Fitting an antibody to a charged patch on Xre

How does an antibody grip a surface made mostly of flexible, polar side chains that are already well served by water? That is the problem on Xre, an HTH-type transcriptional regulator from Sporomusaceae. The site mixes lysines, arginine, glutamates and glutamines on helices, with a tyrosine and a threonine in the loop between them.

The target sequence, possibly one domain of the protein, is: MYIDYNAIGQRIKKIRKQKYFTQEKLAENLEVSTVYISQVENGKTKLSLEMLIRIASLLDTDPGYFITGVSYTTKDYLKSDIAQFLKDFPPEQRQLIIDIAKLITKYK

The starting antibody Fv is: VH: EVQLVESGGGLVQPGGSLRLSCAASGFTFSSSSMHWVRQAPGKGLEWVAGINLESGLTYYADSVKGRFTISADTSKNTAYLQMNSLRAEDTAVYYCARLASDDGLYFDYWGQGTLVTVSS VL: DIQMTQSPSSLSASVGDRVTITCRASQDRRRNLAWYQQKPGKAPKLLISWASSLQSGVPSRFSGSGSGTDFTLTISSLQPEDFATYYCQQHYDLPLTFGQGTKVEIK

Predicted structure:
């Protein structure tokens, strides 16, 4: 099993820019350095689940999008994108994804 | 050459409506962010609204929230500002402007402006 | 909302003078500060971004400095085409806010 921290970081960067957050503003609100934000966005550091949830909250974005590249807030992704994404995972890994999603919603 | 051309300004009574257009050329419109900034006669600049065309997200100043709607038609390379429930304090020259980048919220190109006058 | 306060509101100067305009933010803006020039009847023109980064095509007599809450625009040797109104703008976050302007007039 492999977590693609570079893909997660790129999605964080994309949403941050779309929401008009600078790395400095995001770092300030998270009480971390701008260097740390840059490392997260470039996949150079493995961010914690707690940090991912805080980032998602500040950016008002579904944390599942950062993990999977698919937003759970649109009906269409459940039929095409989620189904396609989950097809290639064994049942144990599908359950892990569901458990991560449950944990993420707990901190919202 | 980047060009922004506003149109649709004019004289309108309080409570009235007006739609401004900003025709854009010389850049990739669909991946840009377009904003409206206004200037009351003899006064300074006030940011009004913005749209990120890649995401479709919109942003408004508190003074216009609920009354103004920013939108765009990427097939026509045109941004719009629908202004409803107009008040005398909305009287200004309205500029459309392009964000230089999504990380820096400053404007590298501006249109020539269109005058909106709200008076009885 | 972040208040941006420019000083002075207006000034009179002669060609060749060194002109300094200040801009103060009500809260820390890091280096996220832009300067615009506006001539009567015309749209603003971007001069400087990120406090000190000169926009392409802007003469080198213009310079910017500062960070945090205090920012300065300097024109090292004023030229006839520089008589205009100058605005600062914080570009750290929304709502974007501008200074009230500084009018530079011929003495």
């Amino acid at each position: 099993m492999y977590i693609d921290y570079n893909a997660i970081g790129q999605r964080i960067k994309k949403i941050r820019k779309q929401k008009y957050f600078t790395q400095e503003k995001l770092a300030e609100n998270l009480e971390v350095s701008t260097v740390y934000i840059s490392q997260v966005e470039n996949g150079k550091t493995k961010l914690s689940l707690e940090m991912l949830i805080r980032i998602a909250s500040l950016l008002d974005t579904d944390p599942g999008y950062f993990i999977t590249g698919v937003s759970y807030t649109t009906k269409d992704y459940l039929k095409s994108d989620i189904a396609q994404f989950l097809k290639d995972f064994p049942p144990e890994q599908r359950q892990l994804i569901i458990d991560i999603a449950k944990l993420i919603t707990k901190y919202k | 050459e980047v060009q922004l051309v506003e149109s649709g300004g004019g004289l309108v009574q309080p409570g009235g409506s007006l739609r401004l257009s900003c025709a854009a050329s010389g850049f990739t419109f669909s991946s840009s962010s377009m904003h409206w900034v206004r200037q009351a006669p003899g006064k300074g600049l006030e940011w009004v609204a913005g749209i990120n065309l890649e995401s479709g997200l919109t942003y408004y100043a508190d003074s216009v929230k609920g009354r103004f709607t920013i939108s765009a038609d990427t097939s026509k390379n045109t941004a719009y500002l629908q202004m409803n429930s107009l008040r005398a304090e909305d009287t200004a020259v309205y500029y459309c402007a392009r964000l230089a980048s999504d990380d820096g919220l400053y404007f590298d190109y501006w249109g020539q402006g269109t005058l909106v006058t709200v008076s009885s | 909302d972040i208040q941006m306060t420019q000083s002075p509101s207006s000034l009179s100067a002669s060609v060749g003078d060194r002109v300094t305009i200040t801009c103060r933010a009500s809260q820390d803006r890091r280096r996220n500060l832009a300067w615009y020039q506006q001539k009567p009847g015309k749209a603003p023109k971007l001069l400087i971004s990120w406090a000190s980064s000169l926009q392409s095509g802007v003469p080198s007599r213009f310079s910017g400095s500062g960070s945090g809450t205090d920012f300065t625009l300097t024109i090292s040797s004023l030229q006839p085409e520089d008589f205009a109104t100058y605005y600062c703008q914080q570009h750290y976050d929304l709502p974007l806010t501008f200074g009230q302007g500084t009018k530079v007039e011929i003495k």

Every structure and binding effect here comes from computation, not experiment. Numbering is sequential along each chain. Antibody residues carry VH or VL, and residues without a prefix belong to the target. Each design is built on, and compared with, the best so far, the incumbent.

We begin with VH S33I, in CDR-H1, where the serine touches Y20 and hydrogen-bonds to it. Predicted binding is weaker. No reliable bound structure emerges, but isoleucine lacks the hydroxyl and may crowd the ring.

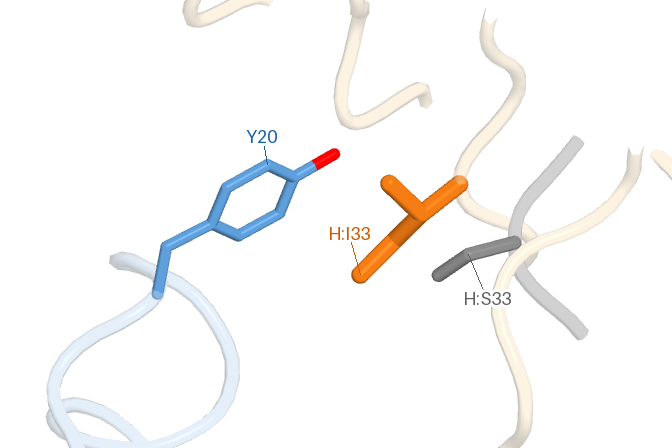
VH S33I beside Y20, with the old side chain gray, the new one orange and target residues blue. Each close-up shows one of several predicted models, with close polar atoms joined by dashes; the description keeps to bonds found in a majority of the models.

Next comes VH S55Y, at a CDR-H2 serine resting against Q18. The edit is expected to hurt. The model cannot place this variant with confidence; perhaps a ring needs more room than the site offers.

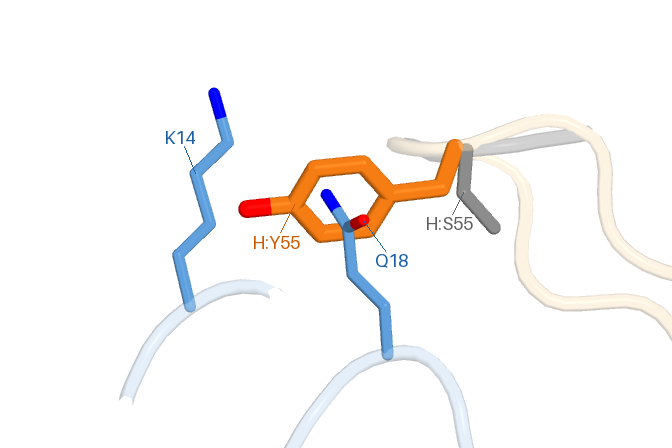
VH S55Y near K14 and Q18, overlaid on the incumbent's pose.

In CDR-H3, VH D103Y replaces an aspartate that forms a salt bridge with R16. This is computed to be unfavorable. The binding geometry is uncertain, though losing the charge that complements the arginine is a plausible cause.

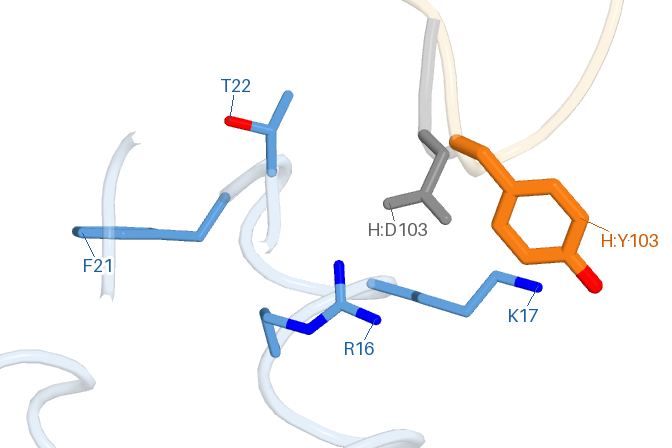
VH D103Y near R16, K17, F21 and T22, overlaid on the incumbent's pose.

VH D103N turns that same R16 partner into an amide, while VL D93W replaces a CDR-L3 aspartate that lies along K25 and salt-bridges to it. Together they are expected to hurt. No dependable complex results, and either lost charge could be responsible.

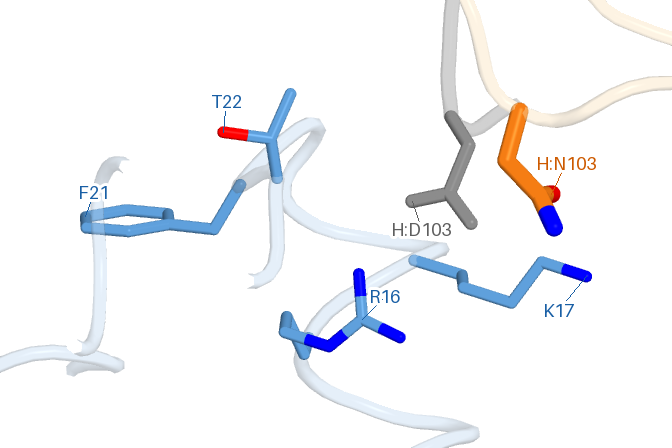
VH D103N near R16, K17, F21 and T22, overlaid on the incumbent's pose.

Now take VH H35V with VH D103G. The CDR-H1 histidine touches and hydrogen-bonds to Y20, and the aspartate pairs with R16. Predicted binding weakens, and the placement is unresolved. Neither replacement offers a polar side chain, so the cost could arise at either position.

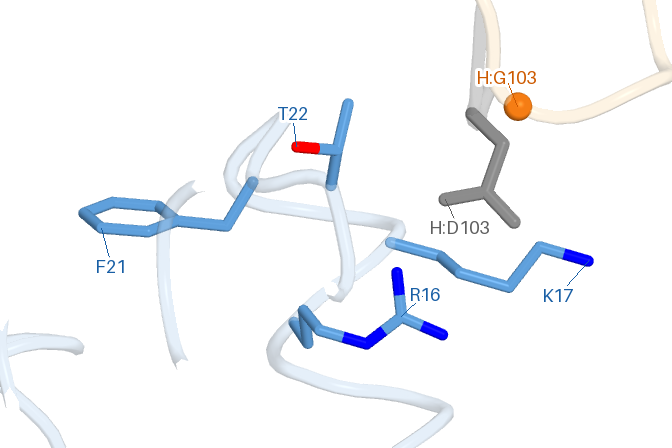
VH D103G near R16, K17, F21 and T22, overlaid on the incumbent's pose.

VH E54D shortens a CDR-H2 glutamate that only grazes K14 and Q18, and VH D103G again replaces the partner of R16. The pair is computed to be unfavorable. There is no trustworthy structure to inspect; I suspect the missing salt bridge, without being able to clear the other edit.

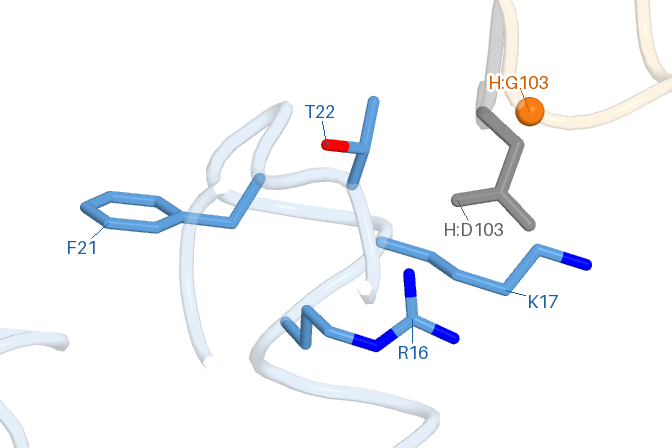
VH D103G in this design, overlaid on the incumbent's pose near R16, K17, F21 and T22.

VH H35F swaps the histidine bonded to Y20, and VL N32W replaces a CDR-L1 asparagine that just brushes T22 and E24. This design is expected to hurt binding. Its fit is uncertain. Phenylalanine cannot make the histidine's hydrogen bond, and tryptophan may be too bulky.

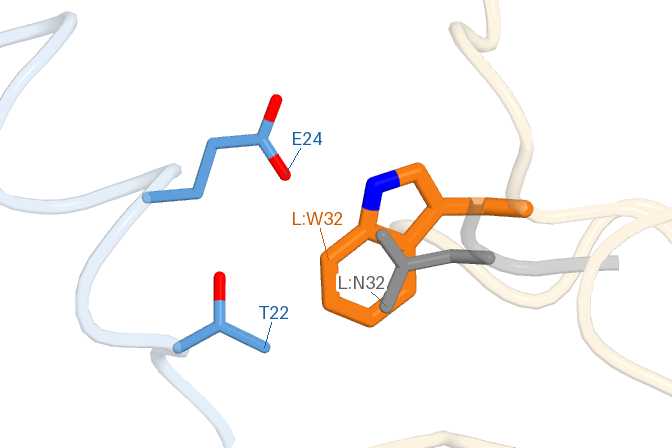
VL N32W beside T22 and E24.

VH D102S changes a CDR-H3 residue with no consistent target contact, and VL L94Y changes a CDR-L3 leucine lying against Y20. Predicted binding is weaker, with no settled arrangement of the partners. Crowding at Y20 is one possibility, an altered CDR-H3 shape another.

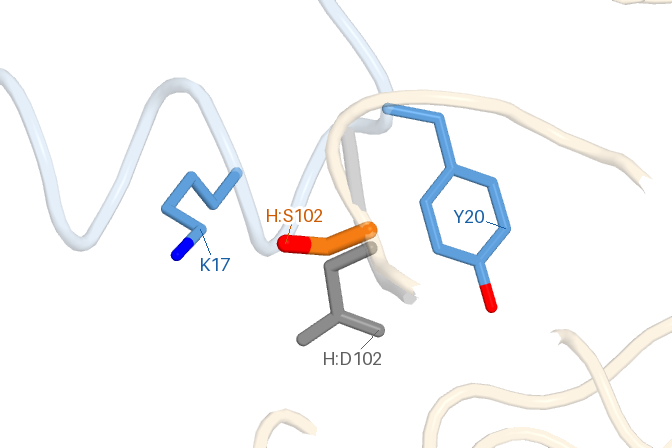
VH D102S near K17 and Y20, overlaid on the incumbent's pose.

Then we have VH L57Y, at a CDR-H2 leucine against Q18 and K19, with VL N32K, at the asparagine skimming T22 and E24. The combination is computed to be unfavorable. Lysine might suit E24 in principle, but without a credible complex the contacts offer no explanation.

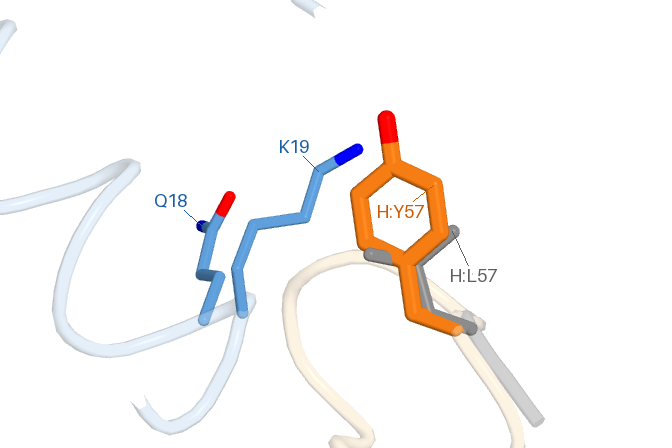
VH L57Y beside Q18 and K19.

VL R30Y replaces a CDR-L1 arginine that rests against E24 without a salt bridge. The edit is expected to help. The tyrosine lies against E28, and a rigid, neutral ring may suit this lysine-rich site better than an unpaired positive charge. This design becomes the incumbent.

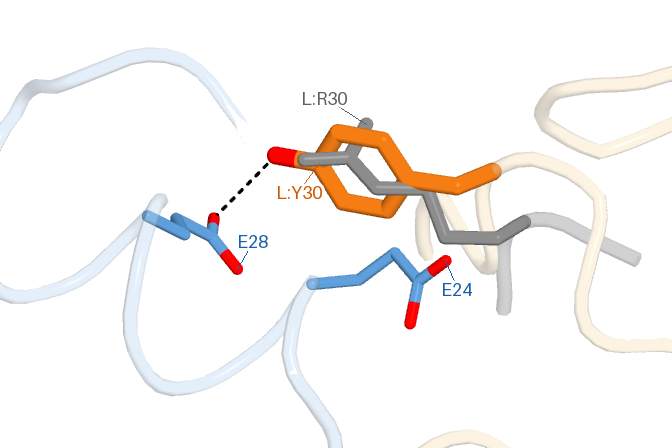
VL R30Y beside E24 and E28.

On that background come VH Y59V and VL N32R. In the incumbent, the CDR-H2 tyrosine touches K19 and Y20, and the asparagine now touches and hydrogen-bonds to E24. Predicted binding is stronger, and both edits are kept. The valine touches only Y20, while the arginine lies along T22 and E24 and salt-bridges to E24. Elsewhere, VH L57 reaches Y20 and VH D103 reaches K17, but VH H35 loses its hydrogen bond to Y20 and VL W50 leaves E24. The charge pair may contribute, though the earlier lysine design cautions that a positive charge here guarantees nothing, and the two edits cannot be separated.

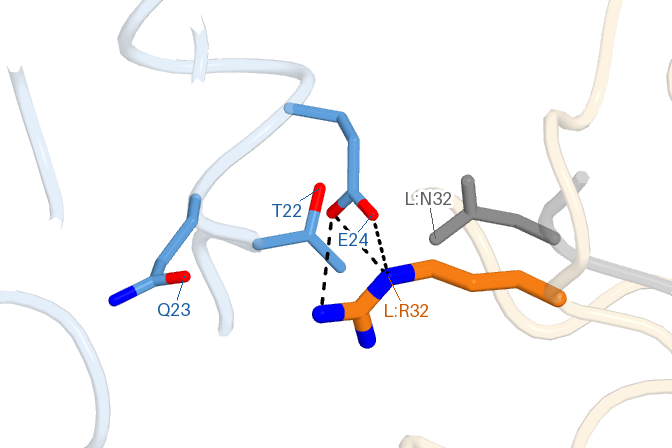
VL N32R beside T22, Q23 and E24.

In CDR-L3, VL Y92H replaces a tyrosine that lies across E24 and K25, hydrogen-bonds to E28 and makes a backbone hydrogen bond with T22. With it, VL L94W replaces the leucine against Y20. They are expected to hurt badly, and the bound geometry is unclear. Both designs with a ring at VL 94 fare poorly, hinting at limited room, but neither isolates that edit.

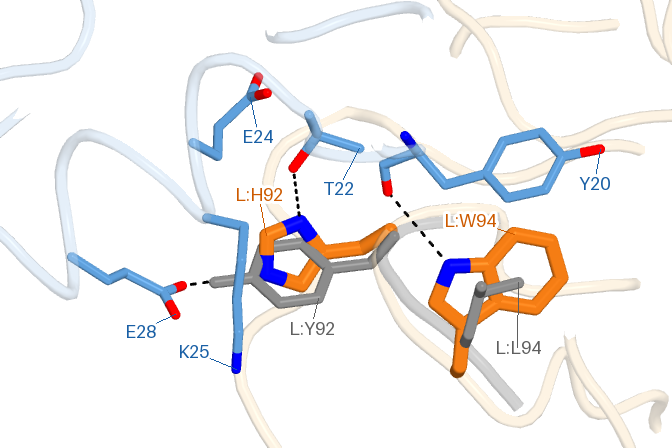
VL Y92H and VL L94W with Y20, T22, E24, K25 and E28.

VH S33L replaces the serine hydrogen-bonded to Y20, and VH E54R reverses the charge of a glutamate that grazes Q18. Predicted binding is much weaker. The leucine touches Y20 without a hydrogen bond, and the arginine finds no lasting partner. VH H35 regains its bond to Y20, but VH N52 loses its Q18 contact and its backbone bond with Y20, and VL R32 no longer lies along E24. Added bulk may shift the ring, as suspected for isoleucine, and arginine may be unwelcome near K14.

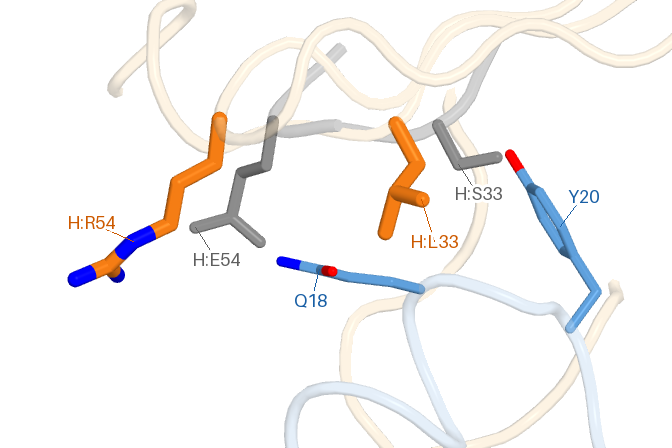
VH S33L and VH E54R with Q18 and Y20.

Consider VH H35R alone, where the histidine still touches Y20. It is computed to be strongly unfavorable. No convincing complex forms, plausibly because a long, charged side chain fits poorly beside the enclosed ring.

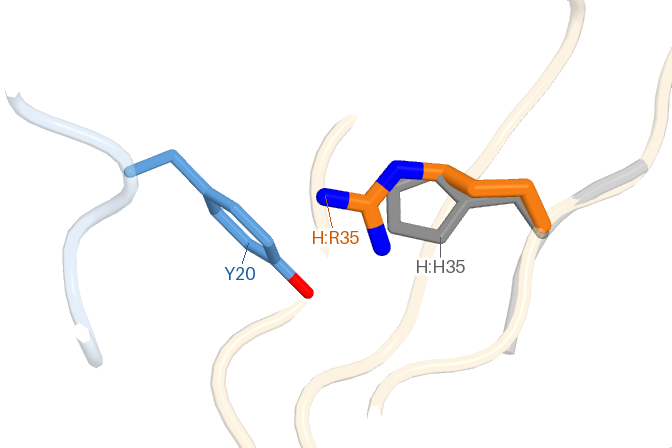
VH H35R near Y20, overlaid on the incumbent's pose.

VH L105T changes a CDR-H3 leucine that touches Y20 and T22. Predicted binding is essentially unchanged, so the incumbent stays. Threonine keeps only the Y20 contact. VH H35 hydrogen-bonds to Y20 and VH E54 salt-bridges to K14, but VH S33 and the VH N52 backbone lose their bonds with Y20, VH N52 leaves Q18, and VL R32 comes near the like-charged R16. The gains and losses seem to cancel.

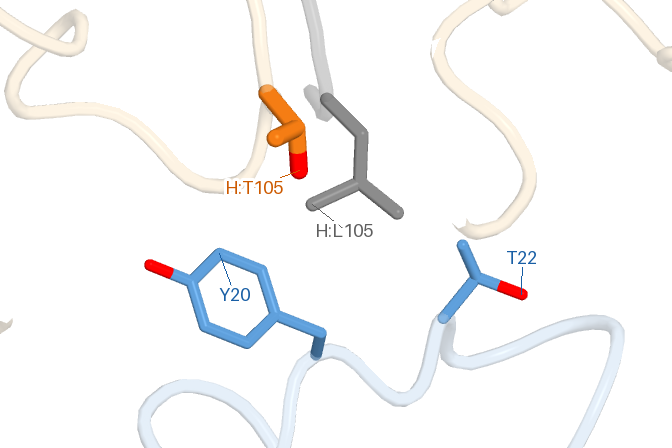
VH L105T beside Y20 and T22.

VH L99I moves the branch point of a CDR-H3 leucine against Y20, and VH D103Q replaces the aspartate that pairs with R16 and touches K17. The design is expected to hurt severely. Its structure is too uncertain to read; the lost charge fits earlier results, though the isoleucine could also matter.

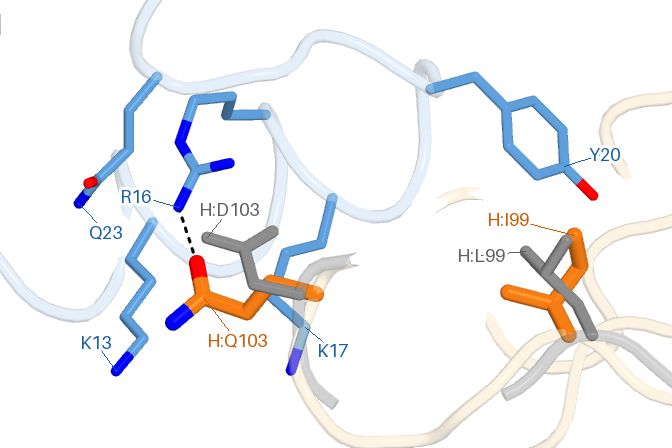
VH L99I and VH D103Q with K13, R16, K17, Y20 and Q23.

VH N52D alters a CDR-H2 asparagine that touches Q18 and Y20 and makes a backbone hydrogen bond with Y20. VL Y92L alters the tyrosine that spans E24 and K25 and bonds to T22 and E28. Predicted binding is much stronger, and this pair gives the new incumbent. The aspartate keeps the old contacts, the leucine gives up only the E28 hydrogen bond, and VH E54 gains a salt bridge with K14. Extra negative charge may suit this basic stretch, and leucine may fit the hydrocarbon stems of E24 and K25 better than either ring tried there. Neither edit can claim the gain alone.

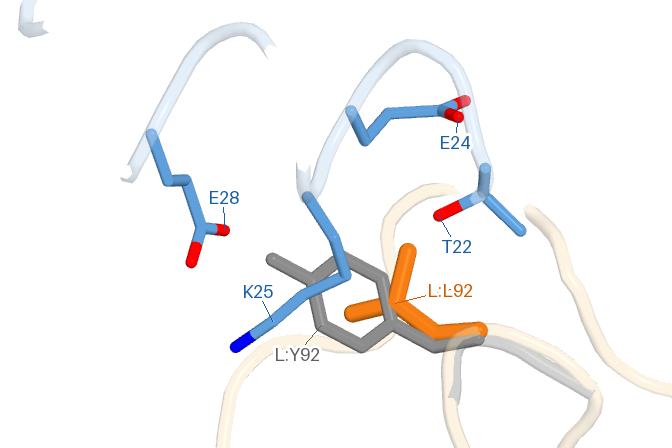
VL Y92L beside T22, E24, K25 and E28.

VH E54W replaces the glutamate now paired with K14, and VH D103T replaces the aspartate at R16 and K17. The result is computed to be highly unfavorable. The model finds no secure placement, likely reflecting the removal of acidic partners for this basic stretch.

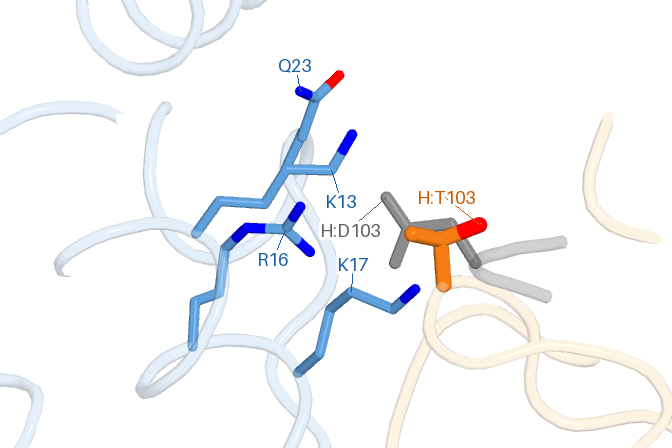
VH D103T near K13, R16, K17 and Q23, overlaid on the incumbent's pose.

The best design overall carries VH N52D and Y59V with VL R30Y, N32R and Y92L. Its predicted binding is much stronger than that of the starting antibody, and its interface is modelled with confidence.

Its sequence is: VH: EVQLVESGGGLVQPGGSLRLSCAASGFTFSSSSMHWVRQAPGKGLEWVAGIDLESGLTVYADSVKGRFTISADTSKNTAYLQMNSLRAEDTAVYYCARLASDDGLYFDYWGQGTLVTVSS VL: DIQMTQSPSSLSASVGDRVTITCRASQDRYRRLAWYQQKPGKAPKLLISWASSLQSGVPSRFSGSGSGTDFTLTISSLQPEDFATYYCQQHLDLPLTFGQGTKVEIK

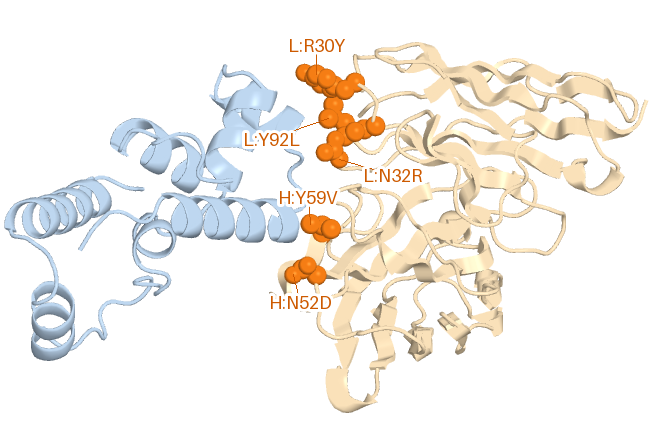
The whole final complex, with the target pale blue, the antibody pale orange and side chains that differ from the start as orange spheres.

So what does this target want? The predictions favor a close-fitting pocket around Y20, with a small hydrogen-bonding serine at VH 33, histidine at VH 35, and aliphatic side chains at VH 57, 59, 99 and 105 and VL 94. Threonine is tolerated at VH 105. Beside the pocket, they favor serine over tyrosine at VH 55.

Around that center, the predictions favor matched charges: VH D103 for R16, VH E54 for K14, VL D93 for K25 and VL R32 for E24, with VH D52 beside Q18 and Y20. Tyrosine at VL 30 touches E24 and hydrogen-bonds to E28 in the final model, while leucine at VL 92 covers E24 and K25. Only the tyrosine's gain is isolated; the other retained edits come in pairs.

The things to avoid are extra bulk or positive charge in the Y20 pocket and the loss of acidic partners for the target's basic residues, especially VH D103, since every design that replaces it has weaker predicted binding.